Researcher: The target is the Asp23/Gls24 family envelope stress response protein from Caldisericum exile.

Target sequence: MSKIILTIDALSSIIENVVLNIEGVKGLYGKSPVKCVFEDSIINVEVNVVARFDYDLRNLGNLIAETVKLEVENITPFKVSEIIVIFGDISYES

Starting nanobody, numbered sequentially along the chain: QVQLVESGGGLVQAGGSLRLSCAASGIDISTAIMAWYRQDPGKQRALVARIGSKGTIDYDDSVKGRFTISRDNAKNTVHLQMNSLKPEDTAVYYCNAFDLEEFVMYWGQGTQVTVSS

Predicted starting complex, target first:
């Protein structure tokens, strides 16, 4: 009875919103900051962000990856294999 | 019009077996991720098993070794063989299809599985 249309653009937007709500993330970097690559039932995700200057990037990167993994696996039947977090810029505004 | 119709649920004693079936119409499941989810009252649906269009299979840890997901593309059906059932397996089980060509997800209506002590 239920049909859900979940376009690649919609999935990317959900990931963007989740990432923007993480403390230490000041923004997204570039024109296409989220890239998803699909292999059958597996998804690999790349996110490119602007981090706040006073955050530990290793800890922030891990938090971003885990948060994205949990959200994607919660809303889709895909299994997340790899999350690549790119810090494309650093913001010196607090 | 796409439909996923689950069947095979029911009441069974602990240690018993059930075989759930999901009959799809209106889509060709050969290009879909097929999955079974369960739902407990008041909780979100949780993945039990998934099978990709190329045969990649994953199970929730709680059912590994007891449940087997399979697909029959010729009959456009997916099955969940549920062995060594426990009272904790009691839930409504839903069939899910994610069409990889159109990027559209469909849900069935669910089938009740009840496992008594």
């Amino acid at each position: 009875m239920s049909k859900i249309i979940l376009t690649i653009d919609a999935l990317s937007s959900i990931i963007e919103n989740v990432v923007l709500n993480i403390e230490g993330v000041k923004g997204l970097y570039g024109k296409s900051p989220v890239k998803c690559v699909f292999e059958d039932s597996i998804i690999n995700v790349e996110v490119n962000v602007v981090a706040r200057f006073d955050y530990d990037l290793r800890n922030l990167g891990n938090l971003i990856a885990e948060t994205v993994k949990l959200e994607v696996e919660n809303i889709t039947p895909f299994k997340v294999s790899e999350i690549i977090v790119i810090f494309g810029d650093i913001s010196y505004e607090s | 019009q796409v439909q996923l119709v689950e069947s095979g649920g029911g009441l069974v004693q602990a240690g018993g077996s059930l075989r759930l079936s999901c009959a799809a119409s209106g889509i060709d499941i050969s290009t879909a991720i097929m999955a079974w989810y369960r739902q407990d009252p008041g909780k979100q649906r949780a993945l039990v098993a998934r099978i990709g269009s190329k045969g990649t299979i994953d199970y929730d840890d709680s059912v590994k070794g007891r449940f087997t997901i399979s697909r029959d593309n010729a009959k456009n059906t997916v099955h969940l063989q549920m062995n060594s059932l426990k009272p904790e397996d009691t839930a409504v089980y839903y069939c899910n299809a994610f069409d990889l060509e159109e990027f559209v997800m469909y849900w069935g209506q669910g089938t009740q599985v009840t496992v008594s002590s």

Modeller: Every structure and outcome here is a computed prediction, with no assay behind it.

Researcher: The first trial puts leucine in place of the binder's Phe103, in CDR3. What happens?

Modeller: It ranks lower than the starting design. Phe103 makes a backbone hydrogen bond with the target's Leu6 and rests against its Thr7, Ile8, Phe38 and Phe78. Leucine keeps the bond but loses Thr7 and Phe78. Despite small gains elsewhere, the smaller side chain probably covers this greasy patch less well.

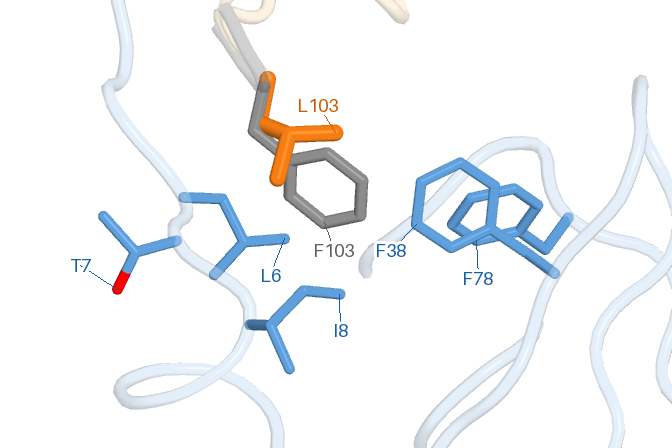
Leucine in place of Phe103 near the target's Leu6, Thr7, Ile8, Phe38 and Phe78, with the old side chain gray, the new one orange and target residues blue. Each close-up shows one of several predicted models, with close polar atoms joined by dashes; a bond that most other predictions lack is treated as absent in the text.

Researcher: What about tyrosine in place of the binder's Asp58, in CDR2?

Modeller: That is predicted to be very harmful. Asp58 only grazes the target's Lys79, yet the variant has no reliable docked position. Losing a negative charge near that lysine, or adding bulk, could matter, but so faint a contact doesn't explain the size of the drop.

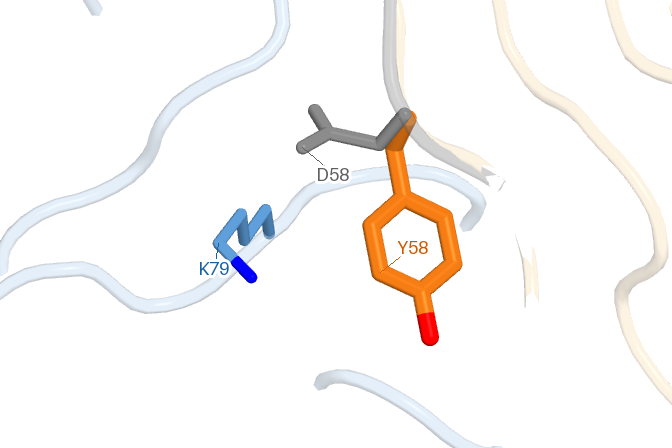
Tyrosine in place of Asp58, overlaid on the earlier design's pose, beside the target's Lys79.

Researcher: And a binder with phenylalanine in place of Ile33, isoleucine in place of Lys54 and tyrosine in place of Phe98?

Modeller: It is far less likely to bind, by the model, which cannot place it with confidence. Ile33 in CDR1 and Phe98 in CDR3 both lie against the target's Pro77 and Phe78, while Lys54 in CDR2 meets the target's Asp40. Crowding or the lost charge might be responsible, but no single swap can be blamed.

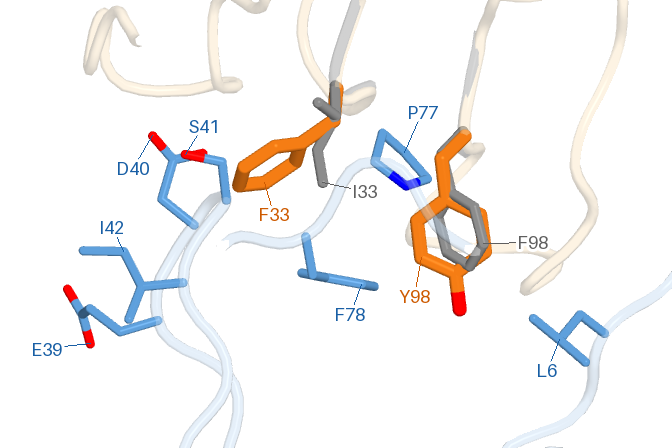
Phenylalanine in place of Ile33 and tyrosine in place of Phe98, overlaid on the earlier pose, near the target's Ser41, Pro77 and Phe78.

Researcher: Suppose the binder has glutamine in place of Arg50, aspartate in place of Val104 and glutamine in place of Tyr106.

Modeller: It ranks far lower, and its placement is uncertain. Arg50 in CDR2 had hydrogen-bonded to the backbone of the target's Pro77, which a shorter glutamine may not reach. In CDR3, Val104 had leaned on the target's Lys3 and Ile5, and Tyr106 on Lys3. Aspartate seems a poor neighbour for Ile5, though the effects can't be separated.

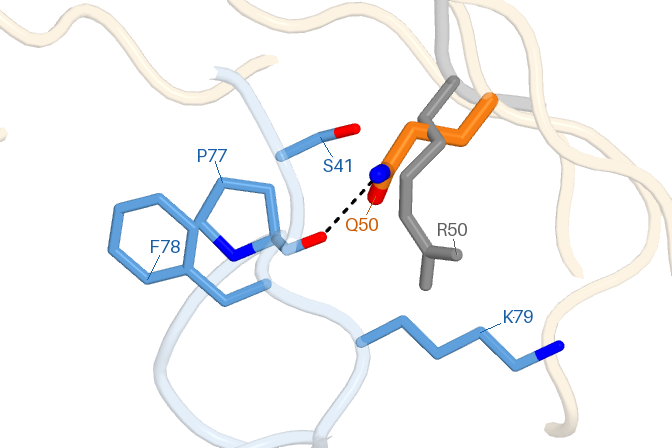
Glutamine in place of Arg50, with the target's Ser41, Pro77, Phe78 and Lys79.

Researcher: How does methionine in place of the binder's Phe98 fare?

Modeller: The swap is predicted to be harmful. Methionine still touches the target's Pro77 and Phe78, and only a distant contact with the target's Met1 goes, so the contacts explain little. A flat, rigid ring may sit against those two rings better than a flexible chain does.

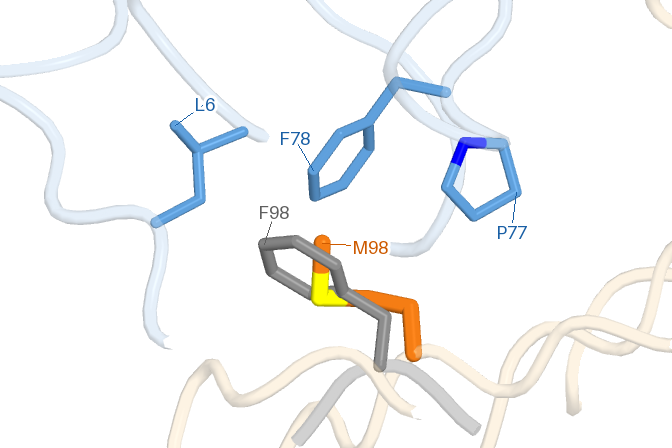
Methionine in place of Phe98, with the target's Leu6, Pro77 and Phe78.

Researcher: And lysine in place of that same Phe98?

Modeller: This ranks far lower, with no dependable arrangement of the complex. Lysine removes the ring and brings a charge to the nonpolar surface of the target's Pro77 and Phe78, where shedding its water would probably be costly.

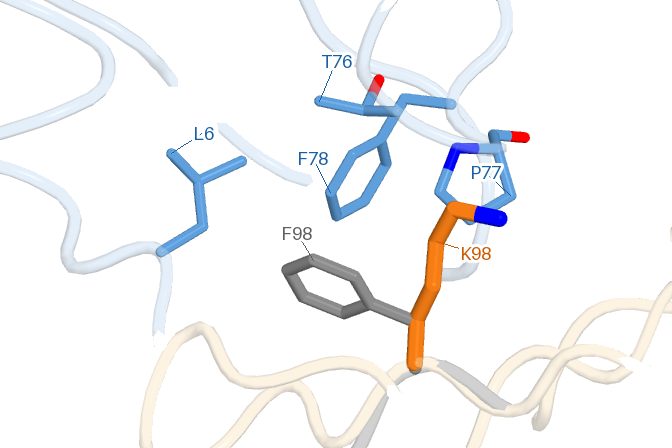
Lysine in place of Phe98, overlaid on the earlier pose, with the target's Leu6, Thr76, Pro77 and Phe78.

Researcher: What does tyrosine in place of the binder's Phe103 do?

Modeller: It makes the design less likely to bind, by the model. The backbone bond to the target's Leu6 and the contact with Ile8 survive, but Thr7, Phe38 and Phe78 are lost. The hydroxyl may shift the ring off this patch. The binder's Arg50 gains a hydrogen bond to the backbone of the target's Phe78, apparently without compensating.

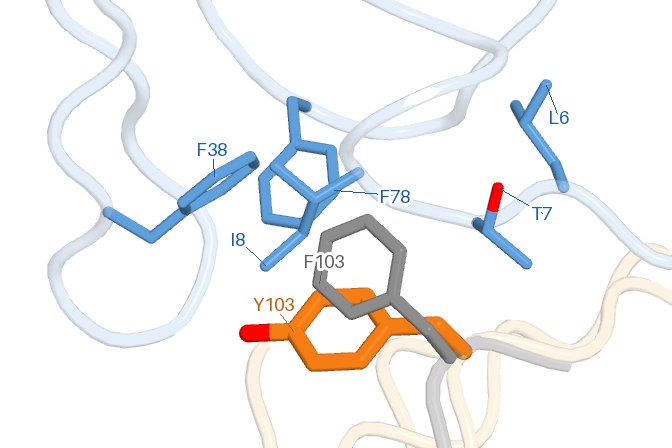
Tyrosine in place of Phe103, with the target's Leu6, Thr7, Ile8, Phe38 and Phe78.

Researcher: Take tyrosine in place of Asp58, threonine in place of Glu102 and glutamine in place of Met105, all on the binder.

Modeller: The set is predicted to be very harmful, and no convincing complex emerges. In CDR3, Glu102 had no consistent partner, while Met105 met the target's Ile4 through packing and a backbone hydrogen bond. Tyr58 alone already gave a large drop, so this says little about the other swaps.

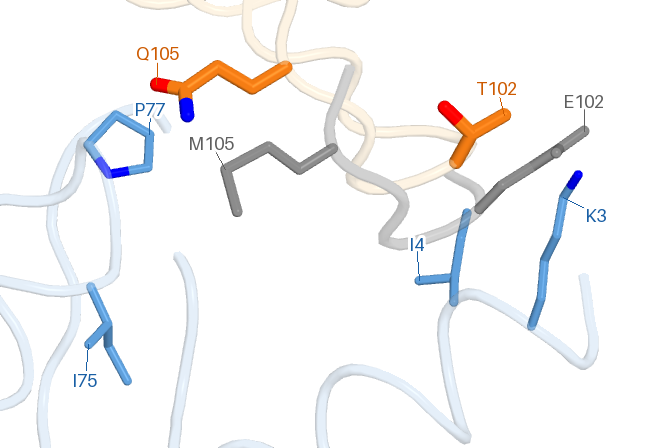
Glutamine in place of Met105 and threonine in place of Glu102, with the target's Lys3, Ile4, Ile75 and Pro77.

Researcher: What about isoleucine in place of the binder's Val104?

Modeller: It is predicted to be harmless, ranking about level. Isoleucine touches the target's Lys3 and Ile5 just as valine does. Both are branched, nonpolar and suited to strands, and the extra carbon seems to add little. The starting design remains the current lead.

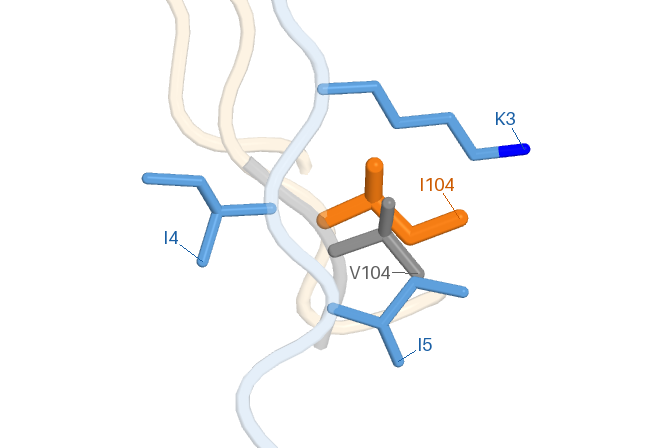
Isoleucine in place of Val104, with the target's Lys3, Ile4 and Ile5.

Researcher: How about a binder with arginine in place of Lys54, leucine in place of Thr56 and tyrosine in place of Phe98?

Modeller: It ranks higher and becomes the current lead, carrying all three swaps forward. Arg54 keeps the contacts with the target's Asp40 and adds a salt bridge to Glu39. Leu56 in CDR2 settles against the target's Ile42, where threonine only brushed Asp40 and Ser41. Tyr98 stays on the target's Pro77 and Phe78 and gains a hydrogen bond to the backbone of Leu6.

Some packing is lost, including that of the binder's Phe103 on the target's Phe78 and the binder's Met105 on the target's Ile4. Each swap makes chemical sense, but none can take the credit alone.

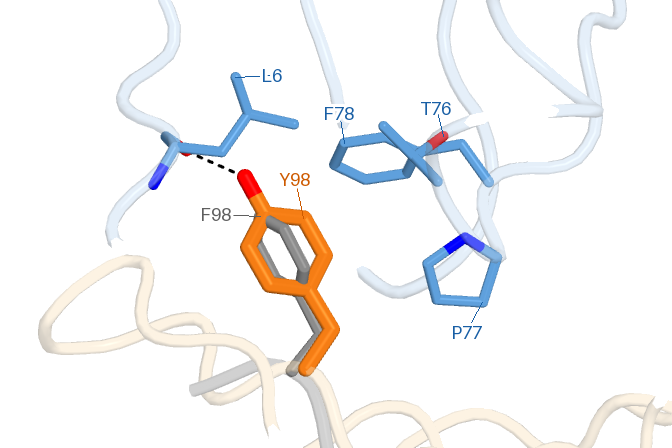
Tyrosine in place of Phe98, with the target's Leu6, Thr76, Pro77 and Phe78.

Researcher: On that lead, what follows from leucine in place of Ile33, glutamate in place of Gly52 and leucine in place of Phe103?

Modeller: The design is much less likely to bind, by the model, and finds no trustworthy position. Gly52 in CDR2 lies close to the target's Asp40 and Ser41, so glutamate could bring both crowding and repulsion. Leu33 reshapes the contact with the target's Pro77 and Phe78, and Leu103 was unfavorable earlier. Any of them could contribute.

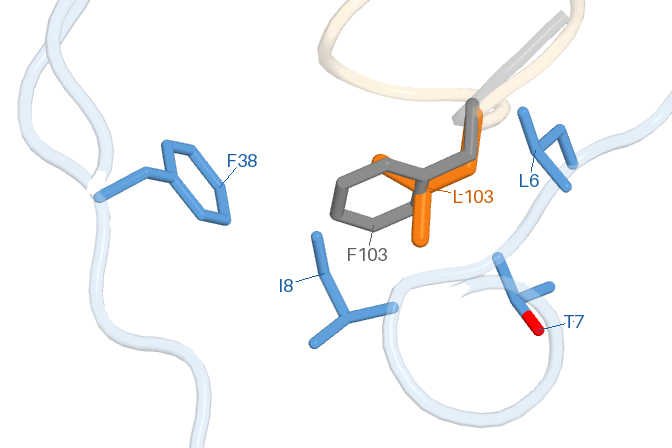
Leucine in place of Phe103, overlaid on the earlier pose, with the target's Leu6, Thr7, Ile8 and Phe38.

Researcher: And arginine in place of Ile33, glycine in place of Asp58 and proline in place of Phe103 on the binder?

Modeller: That ranks far lower, with the docking unresolved. In the current lead, Asp58 forms a salt bridge with the target's Lys79, which glycine cannot make. Proline has no backbone NH and could disrupt pairing with the target's Leu6, while arginine puts a charge by the target's Pro77 and Phe78. Their shares of the loss are unknown.

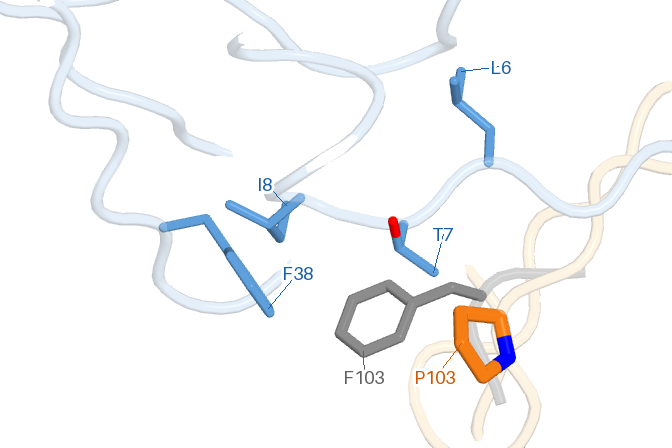
Proline in place of Phe103, overlaid on the earlier pose, with the target's Leu6, Thr7, Ile8 and Phe38.

Researcher: Consider lysine in place of the binder's Arg50, asparagine in place of Tyr98 and tryptophan in place of Phe103.

Modeller: Together they are predicted to be very harmful, leaving the binding geometry in doubt. Arg50 in the lead hydrogen-bonds to the backbone of the target's Pro77 and Phe78, which lysine's single amine may struggle to match. Asparagine gives up the ring at 98, and tryptophan may be too large beside the target's Ile8 and Phe38. These remain guesses for a combined change.

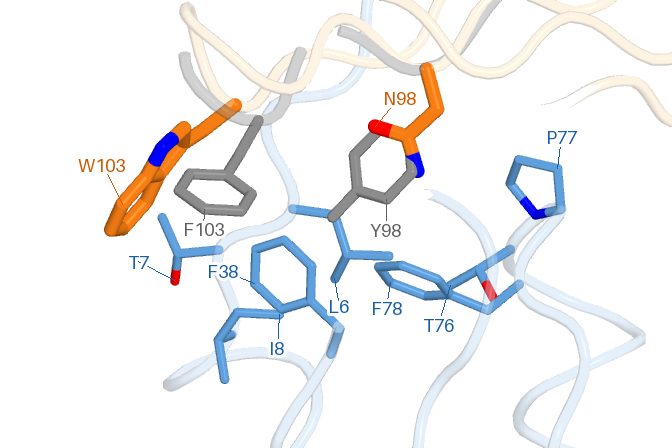
Tryptophan in place of Phe103 and asparagine in place of Tyr98, overlaid on the earlier pose, near the target's Leu6, Ile8, Phe38, Pro77 and Phe78.

Researcher: What about phenylalanine in place of the binder's Leu56?

Modeller: The ranking is essentially unchanged. The ring keeps the contact with the target's Ile42 and also reaches Lys79. This spot seems to accept either nonpolar side chain without rewarding the larger one, so the current lead keeps leucine.

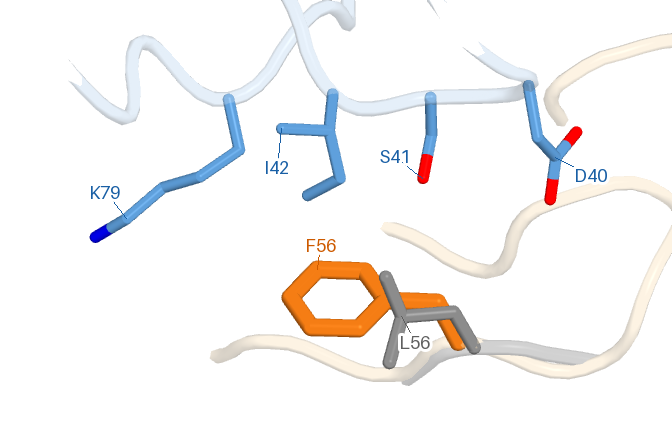
Phenylalanine in place of Leu56, with the target's Asp40, Ser41, Ile42 and Lys79.

Researcher: And valine in place of the binder's Tyr106?

Modeller: That is predicted to be helpful, and it joins the current lead. Tyrosine lay against the target's Lys3, which valine hardly reaches. However, the binder's framework Val2 now meets Lys3, its Tyr98 reaches the target's Thr76, and its Met105 regains the target's Ile4. A smaller side chain that favors strands may let its neighbours seat better.

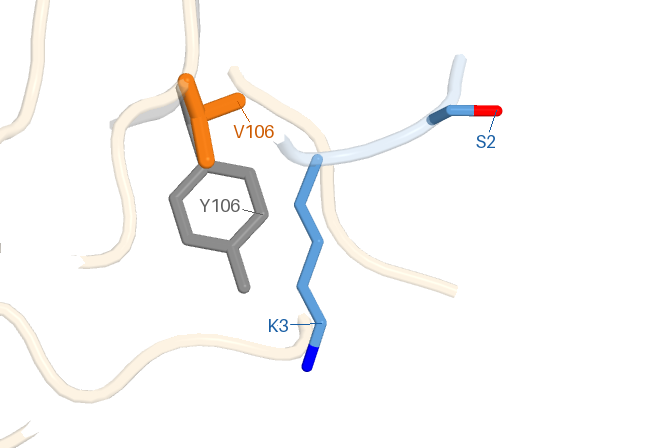
Valine in place of Tyr106, with the target's Ser2 and Lys3.

Researcher: Suppose that lead has leucine in place of Ser53, isoleucine in place of Leu56 and arginine in place of Tyr98.

Modeller: It ranks far lower, and the model settles on no clear complex. Ser53 in CDR2 bonds to the target's Asp40 through backbone and side chain, and leucine lacks the hydroxyl. Isoleucine alters the shape facing the target's Ile42. Arginine puts a charge at 98, as lysine did earlier, but its effect isn't isolated here.

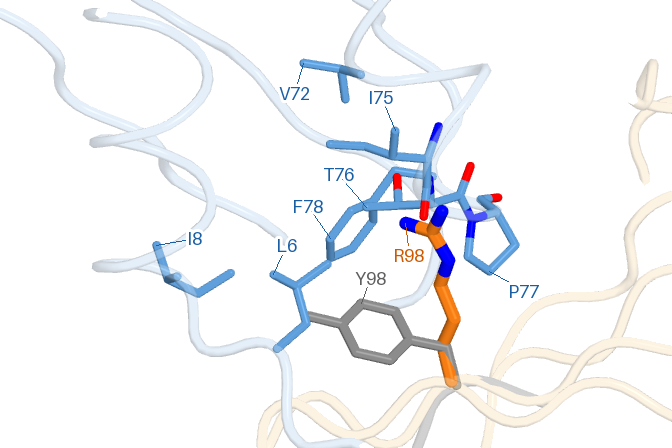
Arginine in place of Tyr98, overlaid on the earlier pose, near the target's Leu6, Thr76, Pro77 and Phe78.

Researcher: What does valine in place of the binder's Tyr98 do by itself?

Modeller: Binding becomes far less likely, by the model, with no credible placement. Valine cannot make tyrosine's hydrogen bond to the target's Leu6, and is probably too short to cover Thr76, Pro77 and Phe78. Being nonpolar appears insufficient here.

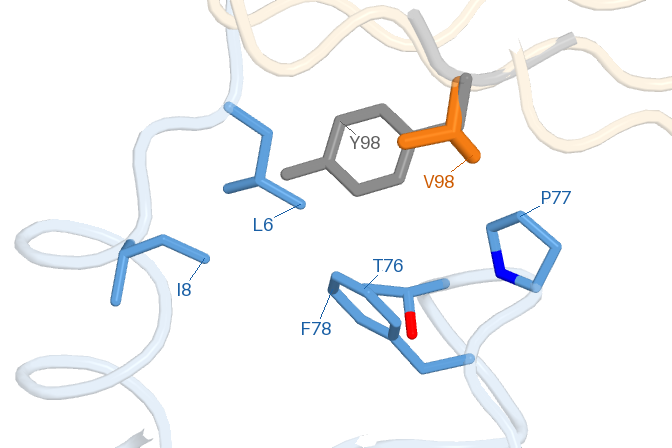
Valine in place of Tyr98, overlaid on the earlier pose, with the target's Leu6, Ile8, Thr76, Pro77 and Phe78.

Researcher: And glutamine in place of the binder's Phe103?

Modeller: The swap is predicted to be very harmful. Glutamine keeps the backbone bond to the target's Leu6 and even adds a hydrogen bond to the backbone of Ile8, but it stops packing against Ile8 and Phe38. The binder's Arg54 also loses its salt bridge to the target's Glu39. A polar bond seems a poor trade for the ring's nonpolar cover.

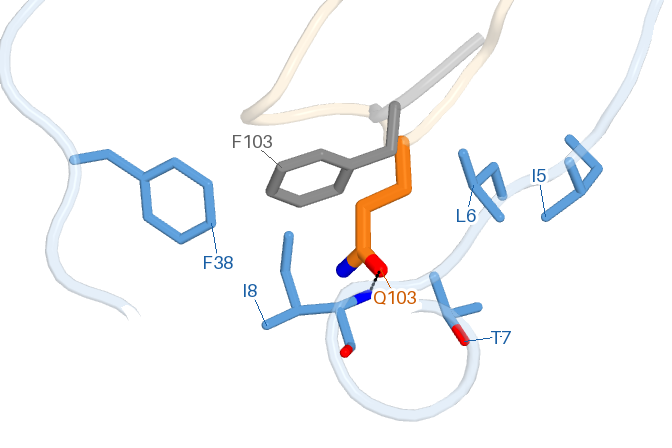
Glutamine in place of Phe103, with the target's Ile5, Leu6, Thr7, Ile8 and Phe38.

Researcher: Which design is best overall?

Modeller: The one with arginine in place of Lys54, leucine in place of Thr56, tyrosine in place of Phe98 and valine in place of Tyr106. It ranks far higher than the start, and its interface is predicted with confidence.

Final sequence: QVQLVESGGGLVQAGGSLRLSCAASGIDISTAIMAWYRQDPGKQRALVARIGSRGLIDYDDSVKGRFTISRDNAKNTVHLQMNSLKPEDTAVYYCNAYDLEEFVMVWGQGTQVTVSS

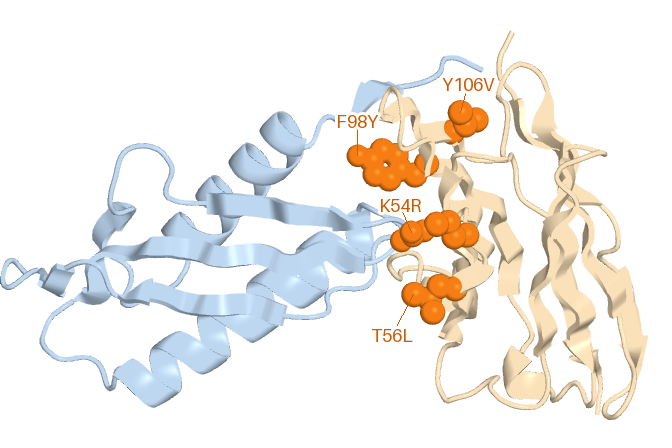
The whole final complex, with the target pale blue, the binder pale orange and the side chains that differ from the start as orange spheres.

Researcher: What does this target want from a binder?

Modeller: The predictions favor a CDR3 that pairs with the target's first strand, through backbone bonds from the binder's Phe103 and Met105 to the target's Leu6 and Ile4. They favor phenylalanine at binder position 103, against the target's Ile8 and Phe38, over leucine, tyrosine or glutamine. At 98 they favor an aromatic ring on the target's Pro77 and Phe78, with tyrosine also bonding to Leu6. Valine is preferred to tyrosine at 106, and valine or isoleucine serves at 104.

In CDR2, the favored design meets the target's Glu39 and Asp40 with Arg54 and Ser53, its Ile42 with a nonpolar residue at 56, and its Pro77 to Lys79 loop with Arg50 and Asp58. The binder's Ile33 adds nonpolar cover there. Most of these positions changed only in combination, so their individual needs are less certain.

The clearest things to avoid, by these predictions, are lysine or valine at binder position 98, glutamine at 103 and tyrosine at 58.